The starting design is a 120-residue nanobody that sits with its CDR2 against a loop of the target and its CDR3 across a largely hydrophobic patch. The target is an integron-associated effector binding protein domain-containing protein from Lactobacillus.

Target sequence: MEKEIAELTFIGKAYPDSLMDANASFAGSNQELENDQVFQDFLAEQGLTDQRASLIVFGPEDFMYWYGVVTDQDVDQPSGLLKFRLPSARVFEAEEQTNAAYFDLPLNFELPKFLDEAGDLGAKFQAGLADSPNPYILRQLDLGSKKLTKSLYL

Starting nanobody: QVQLQESGGGLVQAGGSLRLSCAASGSIFSNALMDWDRQAPGKQRELVATIAIGGFILYADSVKGRFTISRDNAKNTVYLQMNSLKPEDTAVYYCNATVLDRRLLPTNYWGQGTQVTVSS

The predicted pose of the binder on its target:
Amino acid sequence: MEKEIAELTFIGKAYPDSLMDANASFAGSNQELENDQVFQDFLAEQGLTDQRASLIVFGPEDFMYWYGVVTDQDVDQPSGLLKFRLPSARVFEAEEQTNAAYFDLPLNFELPKFLDEAGDLGAKFQAGLADSPNPYILRQLDLGSKKLTKSLYL
Amino acid sequence: QVQLQESGGGLVQAGGSLRLSCAASGSIFSNALMDWDRQAPGKQRELVATIAIGGFILYADSVKGRFTISRDNAKNTVYLQMNSLKPEDTAVYYCNATVLDRRLLPTNYWGQGTQVTVSS
Repeated sequence: MEKEIAELTFIGKAYPDSLMDANASFAGSNQELENDQVFQDFLAEQGLTDQRASLIVFGPEDFMYWYGVVTDQDVDQPSGLLKFRLPSARVFEAEEQTNAAYFDLPLNFELPKFLDEAGDLGAKFQAGLADSPNPYILRQLDLGSKKLTKSLYL
Repeated sequence: QVQLQESGGGLVQAGGSLRLSCAASGSIFSNALMDWDRQAPGKQRELVATIAIGGFILYADSVKGRFTISRDNAKNTVYLQMNSLKPEDTAVYYCNATVLDRRLLPTNYWGQGTQVTVSS
């Protein structure tokens, strides 16, 4: 469904397309951040231990994959982590029940499914990507409730 | 030019076995997620099994424990070993490949399909 969402702050690490593994996944990168004590301490300090997120930032010739957490608070990142401010925007949003293993799925398995789920909006996202002001796909998981929210920025 | 070619379908009695093959071009095979899908008469196409070059594998619940997907990188071929076949496995089985470009934009390639018929 389409909706308006407010600005969000993404805190985590960014991984270039060259770190995508042979399964077209970032499972190793996700595990690296999960093992990072600075990240775990940040989550505890902010009360975000049940939250995880991934973000794909599409560039003109490549992409960046982010793993971490997203919050509606404009907080500063601790040393060793990065911050990305997502703008307020219209999004196509889909929800499902899952667990953290979702973030380890191959992108060539999960992305086509999500874009197809978005129908014409997914097709427009792909067609307009070179000129998009909002070239983002965000996934947010509450580990406790197992609620996954997928957002295609419009 | 044919990019994906299925083979190995046929008629088999319930409880029997078949092995499907999907031969792919090298450029597709080395970069793709490879799927087996099936479509029974009057039904929608459904995913059966998925395999990635790095070893990711997923099965539909209806075939877990009975079907095995595998790959032979030297032959650019993916296999579906189907054991303990049931009449409800009767369908056209399709090979599918999903390739992402550098910007994660997908392209799908489909084979022509191979018929599997399981008699009771």

All structures and binding outcomes here come from computation, not measurement. Numbering is sequential along each chain, and residues belong to the nanobody unless marked as the target's. The CDR2 backbone from G54 to F56 hydrogen-bonds to target N23, while L33, L47, L58, T98 and L100 gather around target N108 and F109.

Design 1 makes two CDR3 mutations, L100Y and R102Y. L100 rests against target L107 and N108, and R102 hydrogen-bonds to the backbone of target E61. The pair is computed to be strongly unfavorable. The nanobody cannot be placed reliably, so contacts offer no explanation.

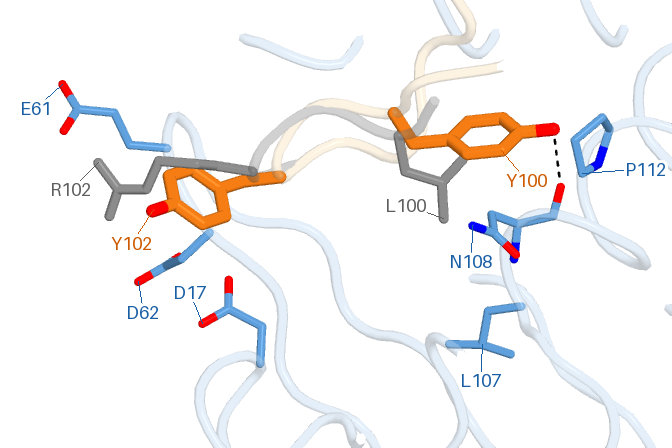
L100Y and R102Y near target E61, L107 and N108, with old side chains gray, new ones orange and target residues blue. These views use one predicted model apiece and draw its polar contacts as dashes; the description keeps to bonds found in a majority of the models.

Design 2 combines F56W in CDR2 with T98F in CDR3. F56 lies against target N23, L105 and P106, and T98 meets target N108. The modelled interface deteriorates sharply. No dependable pose emerges, and although added bulk may be the cause, neither mutation can be singled out.

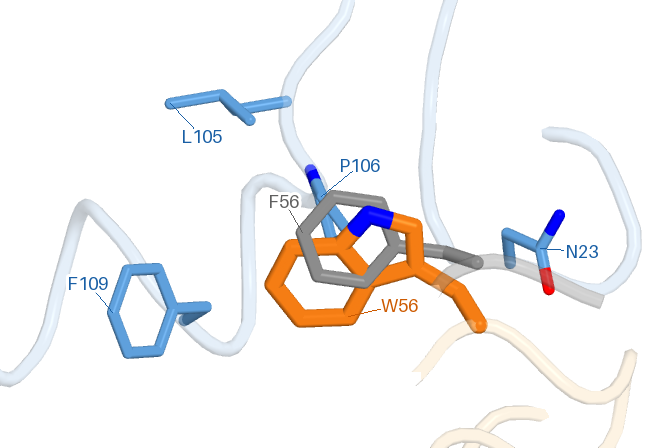
F56W beside target N23, L105, P106 and F109.

Design 3 introduces F56L and L100N, replacing the ring on target L105 and P106 and the leucine on target L107. This is computed to be highly unfavorable, and the starting design remains the running best. The binding mode is uncertain, though lost hydrophobic surface at either site could matter.

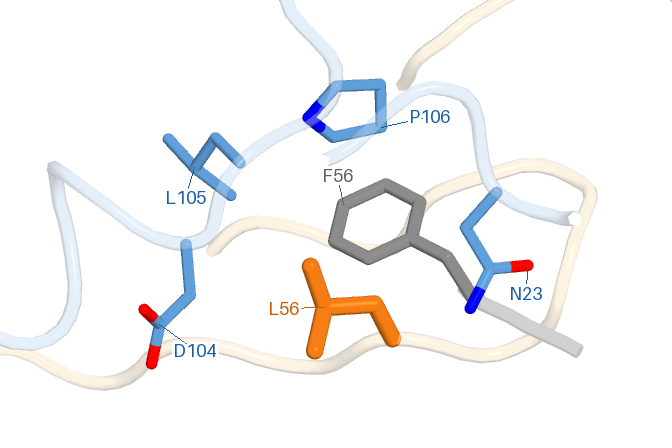
F56L with target N23, D104, L105 and P106.

Design 4 carries L104G alone, removing a CDR3 side chain that nestles among target I56, F58, F63, L107 and L111. The modelled interface improves greatly, making this the running best. G104 only grazes the patch, but L105 now reaches target F58, L100 meets target M20, and G54 gains a backbone hydrogen bond with target A22. Glycine's small size or flexibility probably lets its neighbors settle more closely, outweighing the lost leucine contacts.

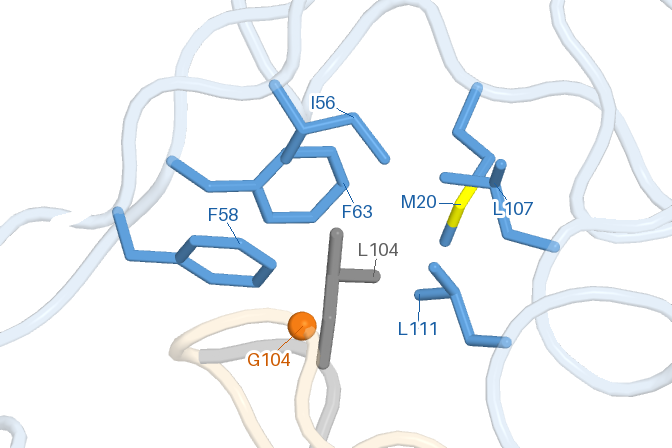
L104G among target I56, F58, F63, L107 and L111.

Design 5 adds N31K in CDR1 and N108R in CDR3. N31 skims target N108, while the nanobody's own N108 has no consistent partner. The combination is computed to be favorable, and both mutations are carried forward. R108 forms a salt bridge with target D116, K31 remains marginal, and G54 loses its bond to target A22. The charge pair is a plausible reason, although neither mutation is tested alone.

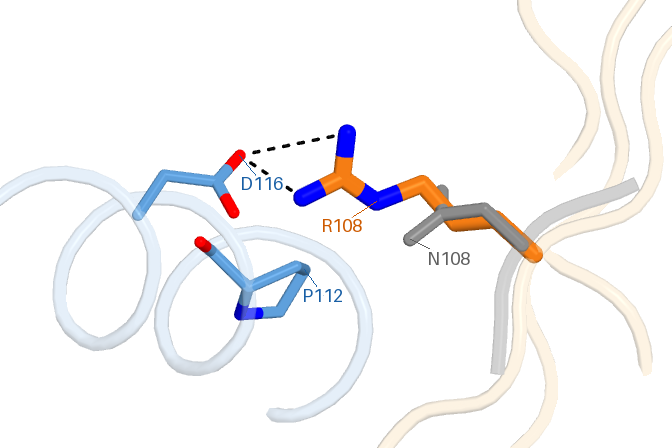
N108R near target P112 and D116.

Design 6 applies L105R to the CDR3 leucine that lies on target F58, Q126 and L129. Against the running best, the modelled interface deteriorates. Of those partners, arginine keeps only target L129, and neighboring P106 loses target L111. A charged side chain seems poorly suited to this mostly nonpolar surface.

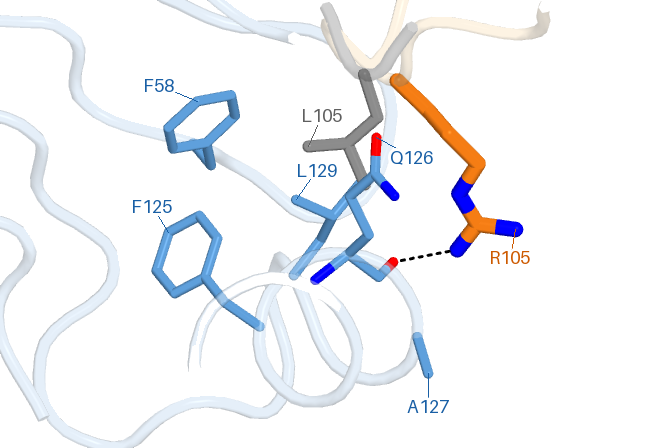
L105R alongside target F58, Q126 and L129.

Design 7 pairs T98N with P106F in CDR3. T98 contacts target N108 and hydrogen-bonds to it through the backbone, and P106 sits on target L111, P112 and L115. The result is computed to be markedly unfavorable. F106 keeps the proline's partners, but N98 scarcely reaches target N108, and L100 loses target M20 and N108. Either mutation could be shifting the loop and loosening its hold there.

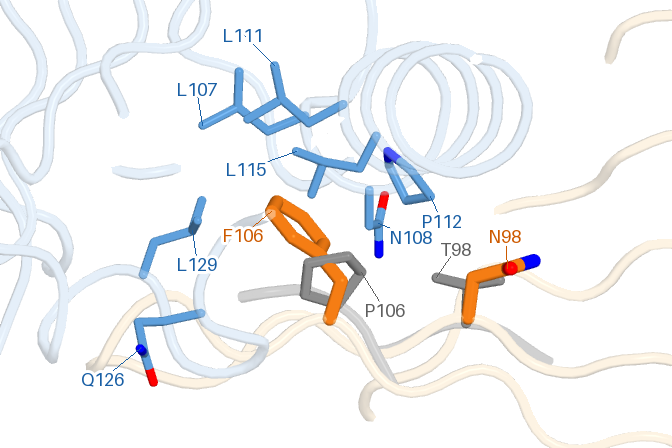
T98N and P106F with target N108, L111, P112 and L115.

Design 8 makes G54E in CDR2, where the glycine backbone hydrogen-bonds to target N23. The modelled interface is about as good as before, and the mutation is not kept. E54 preserves that bond and I53 gains one to the same asparagine, while G55 and F56 lose theirs. The loop appears to trade one arrangement for a comparable one.

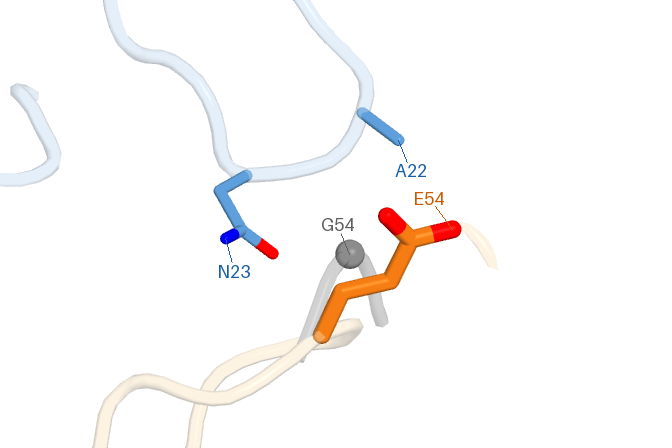
G54E next to target A22 and N23.

Design 9 places L33W in CDR1, at a leucine resting on target N108 and F109. It is computed to be very unfavorable. No trustworthy pose is found, so crowding by the large indole at the center of the interface is only an inference.

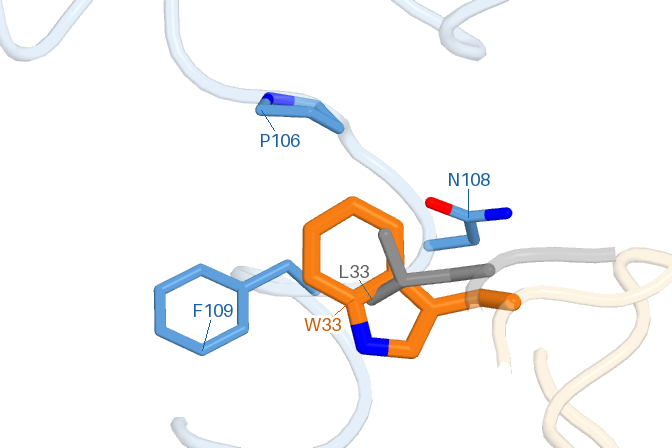
L33W facing target P106, N108 and F109.

Design 10 combines L33M and T98I, at two residues that both touch target N108. The modelled interface deteriorates. Both replacements retain the old contacts, and M33 even adds target P106, so the contacts do not account for the decline.

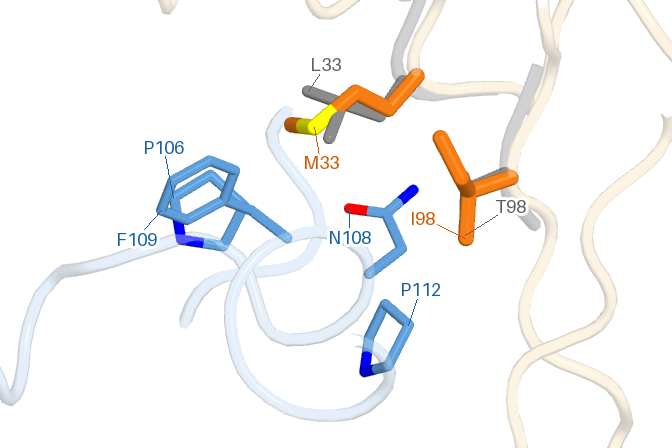
L33M and T98I around target P106, N108, F109 and P112.

Design 11 joins L33I with L105R, altering one leucine on target N108 and F109 and another on target F58, Q126 and L129. Together they are computed to be strongly unfavorable. I33 keeps its partners and adds target P106, whereas R105 merely brushes target A127. The drop exceeds that for L105R alone, suggesting that the β-branched isoleucine adds a cost in this setting.

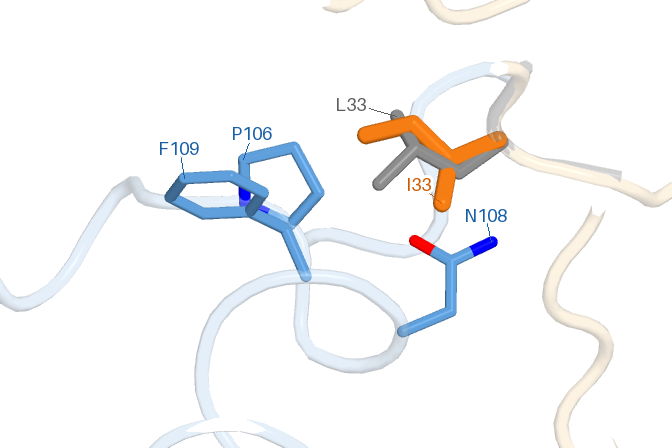
L33I beside target P106, N108 and F109.

Design 12 makes the single mutation F56I, replacing the CDR2 ring that covers target N23, L105 and P106. The modelled interface deteriorates substantially, leaving design 5 as the running best. Isoleucine maintains the backbone bond to target N23 but no longer reaches target L105. This surface probably needs the breadth of an aromatic ring.

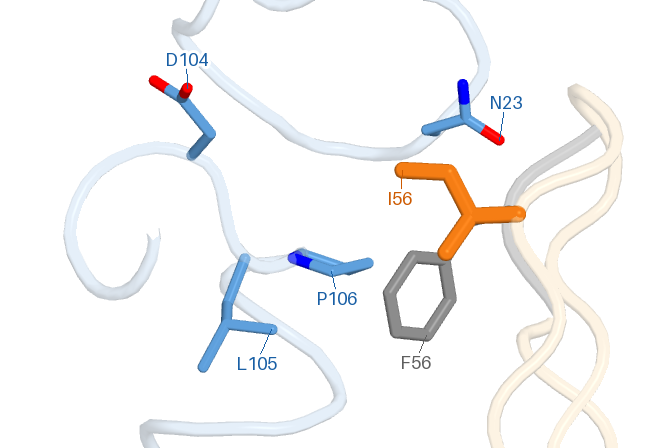
F56I near target N23, D104, L105 and P106.

Design 13 brings I53S and F56W together in CDR2. I53 leans on target A22, and F56 spans target N23, L105 and P106. The modelled interface improves, and this becomes the running best. S53 and G54 both hydrogen-bond to the backbone of target A22, while W56 keeps the phenylalanine's contacts and extends to target F109. Polar pairing, the broader ring or both may help. Tryptophan is evidently tolerated here, which hints that the trouble in design 2 lies with T98F or the earlier background.

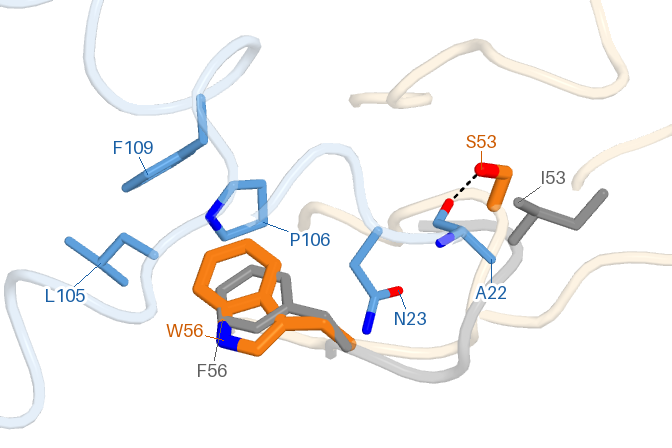
I53S and F56W with target A22, N23, L105, P106 and F109.

Design 14 introduces G54Y with the reversion W56F. The G54 backbone bonds to target A22 and N23, and W56 contacts target N23, L105, P106 and F109. The pair is computed to be highly unfavorable. Y54 lies against target A22 and N23, but A52, G55 and F56 all lose their hold on that asparagine. Since phenylalanine serves in earlier running bests, the tyrosine may be displacing the loop, though its effect is not isolated.

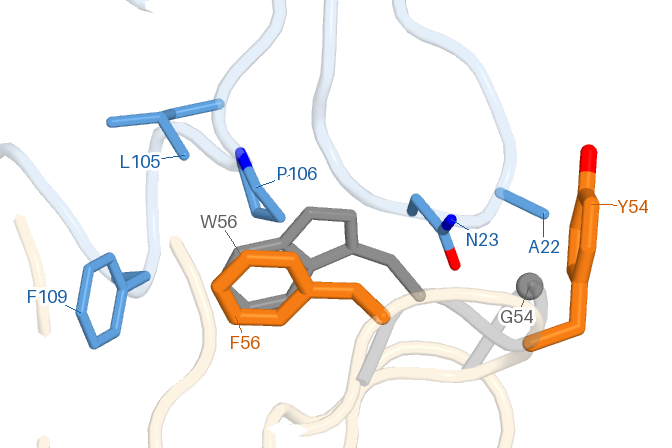
G54Y and W56F by target A22, N23, L105, P106 and F109.

Design 15 couples L58N in the framework with G104K in CDR3. L58 rests on target F109, and G104 lightly touches target F58, F63 and L111. The modelled interface deteriorates severely. N58 hardly meets target F109, K104 lies against target G128, and L105 loses target F58 and Q126. Weaker hydrophobic packing at either site probably outweighs a new salt bridge between R102 and target D17.

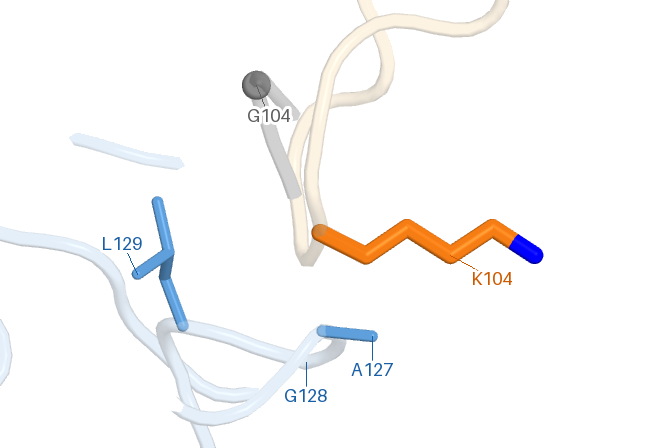
G104K near target A127, G128 and L129, with the old nanobody laid onto the new pose.

The best design overall is design 13, carrying N31K, I53S, F56W, L104G and N108R. Its interface is modelled with confidence and is computed to be far more favorable than that of the starting design.

Final nanobody: QVQLQESGGGLVQAGGSLRLSCAASGSIFSKALMDWDRQAPGKQRELVATIASGGWILYADSVKGRFTISRDNAKNTVYLQMNSLKPEDTAVYYCNATVLDRRGLPTRYWGQGTQVTVSS

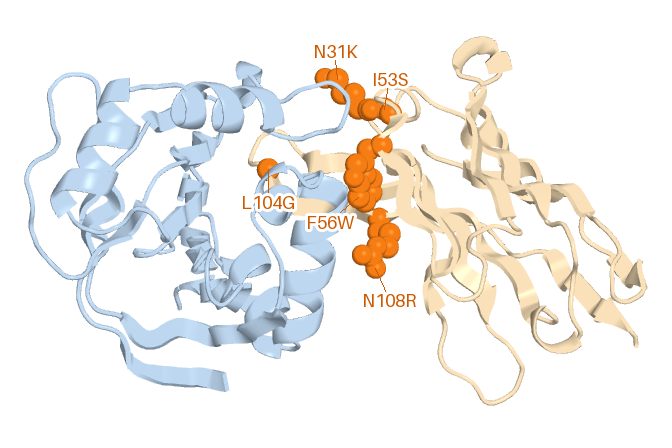
The final complex, with the target pale blue, the nanobody pale orange and side chains that differ from the start as orange spheres.

The predictions favor a binder that holds three areas of this target. At target A22 and N23, they favor hydrogen bonds from a compact CDR2 turn of S53, G54 and G55, followed by an aromatic residue at 56 to cover target L105 and P106. Around target N108 and F109, they favor leucines at 33, 58 and 100 and threonine at 98. Over the hydrophobic patch around target F58, they favor glycine at 104 followed by nonpolar L105 and P106, with R108 paired to target D116 nearby.

Single mutations argue against tryptophan at 33, isoleucine at 56, leucine at 104 and arginine at 105. Paired mutations add less certain warnings against bulk at 54 and 98, asparagine at 58 and 100, and lysine at 104. Extra contacts alone do not ensure better predicted binding, and the largest computed gain comes from removing a side chain.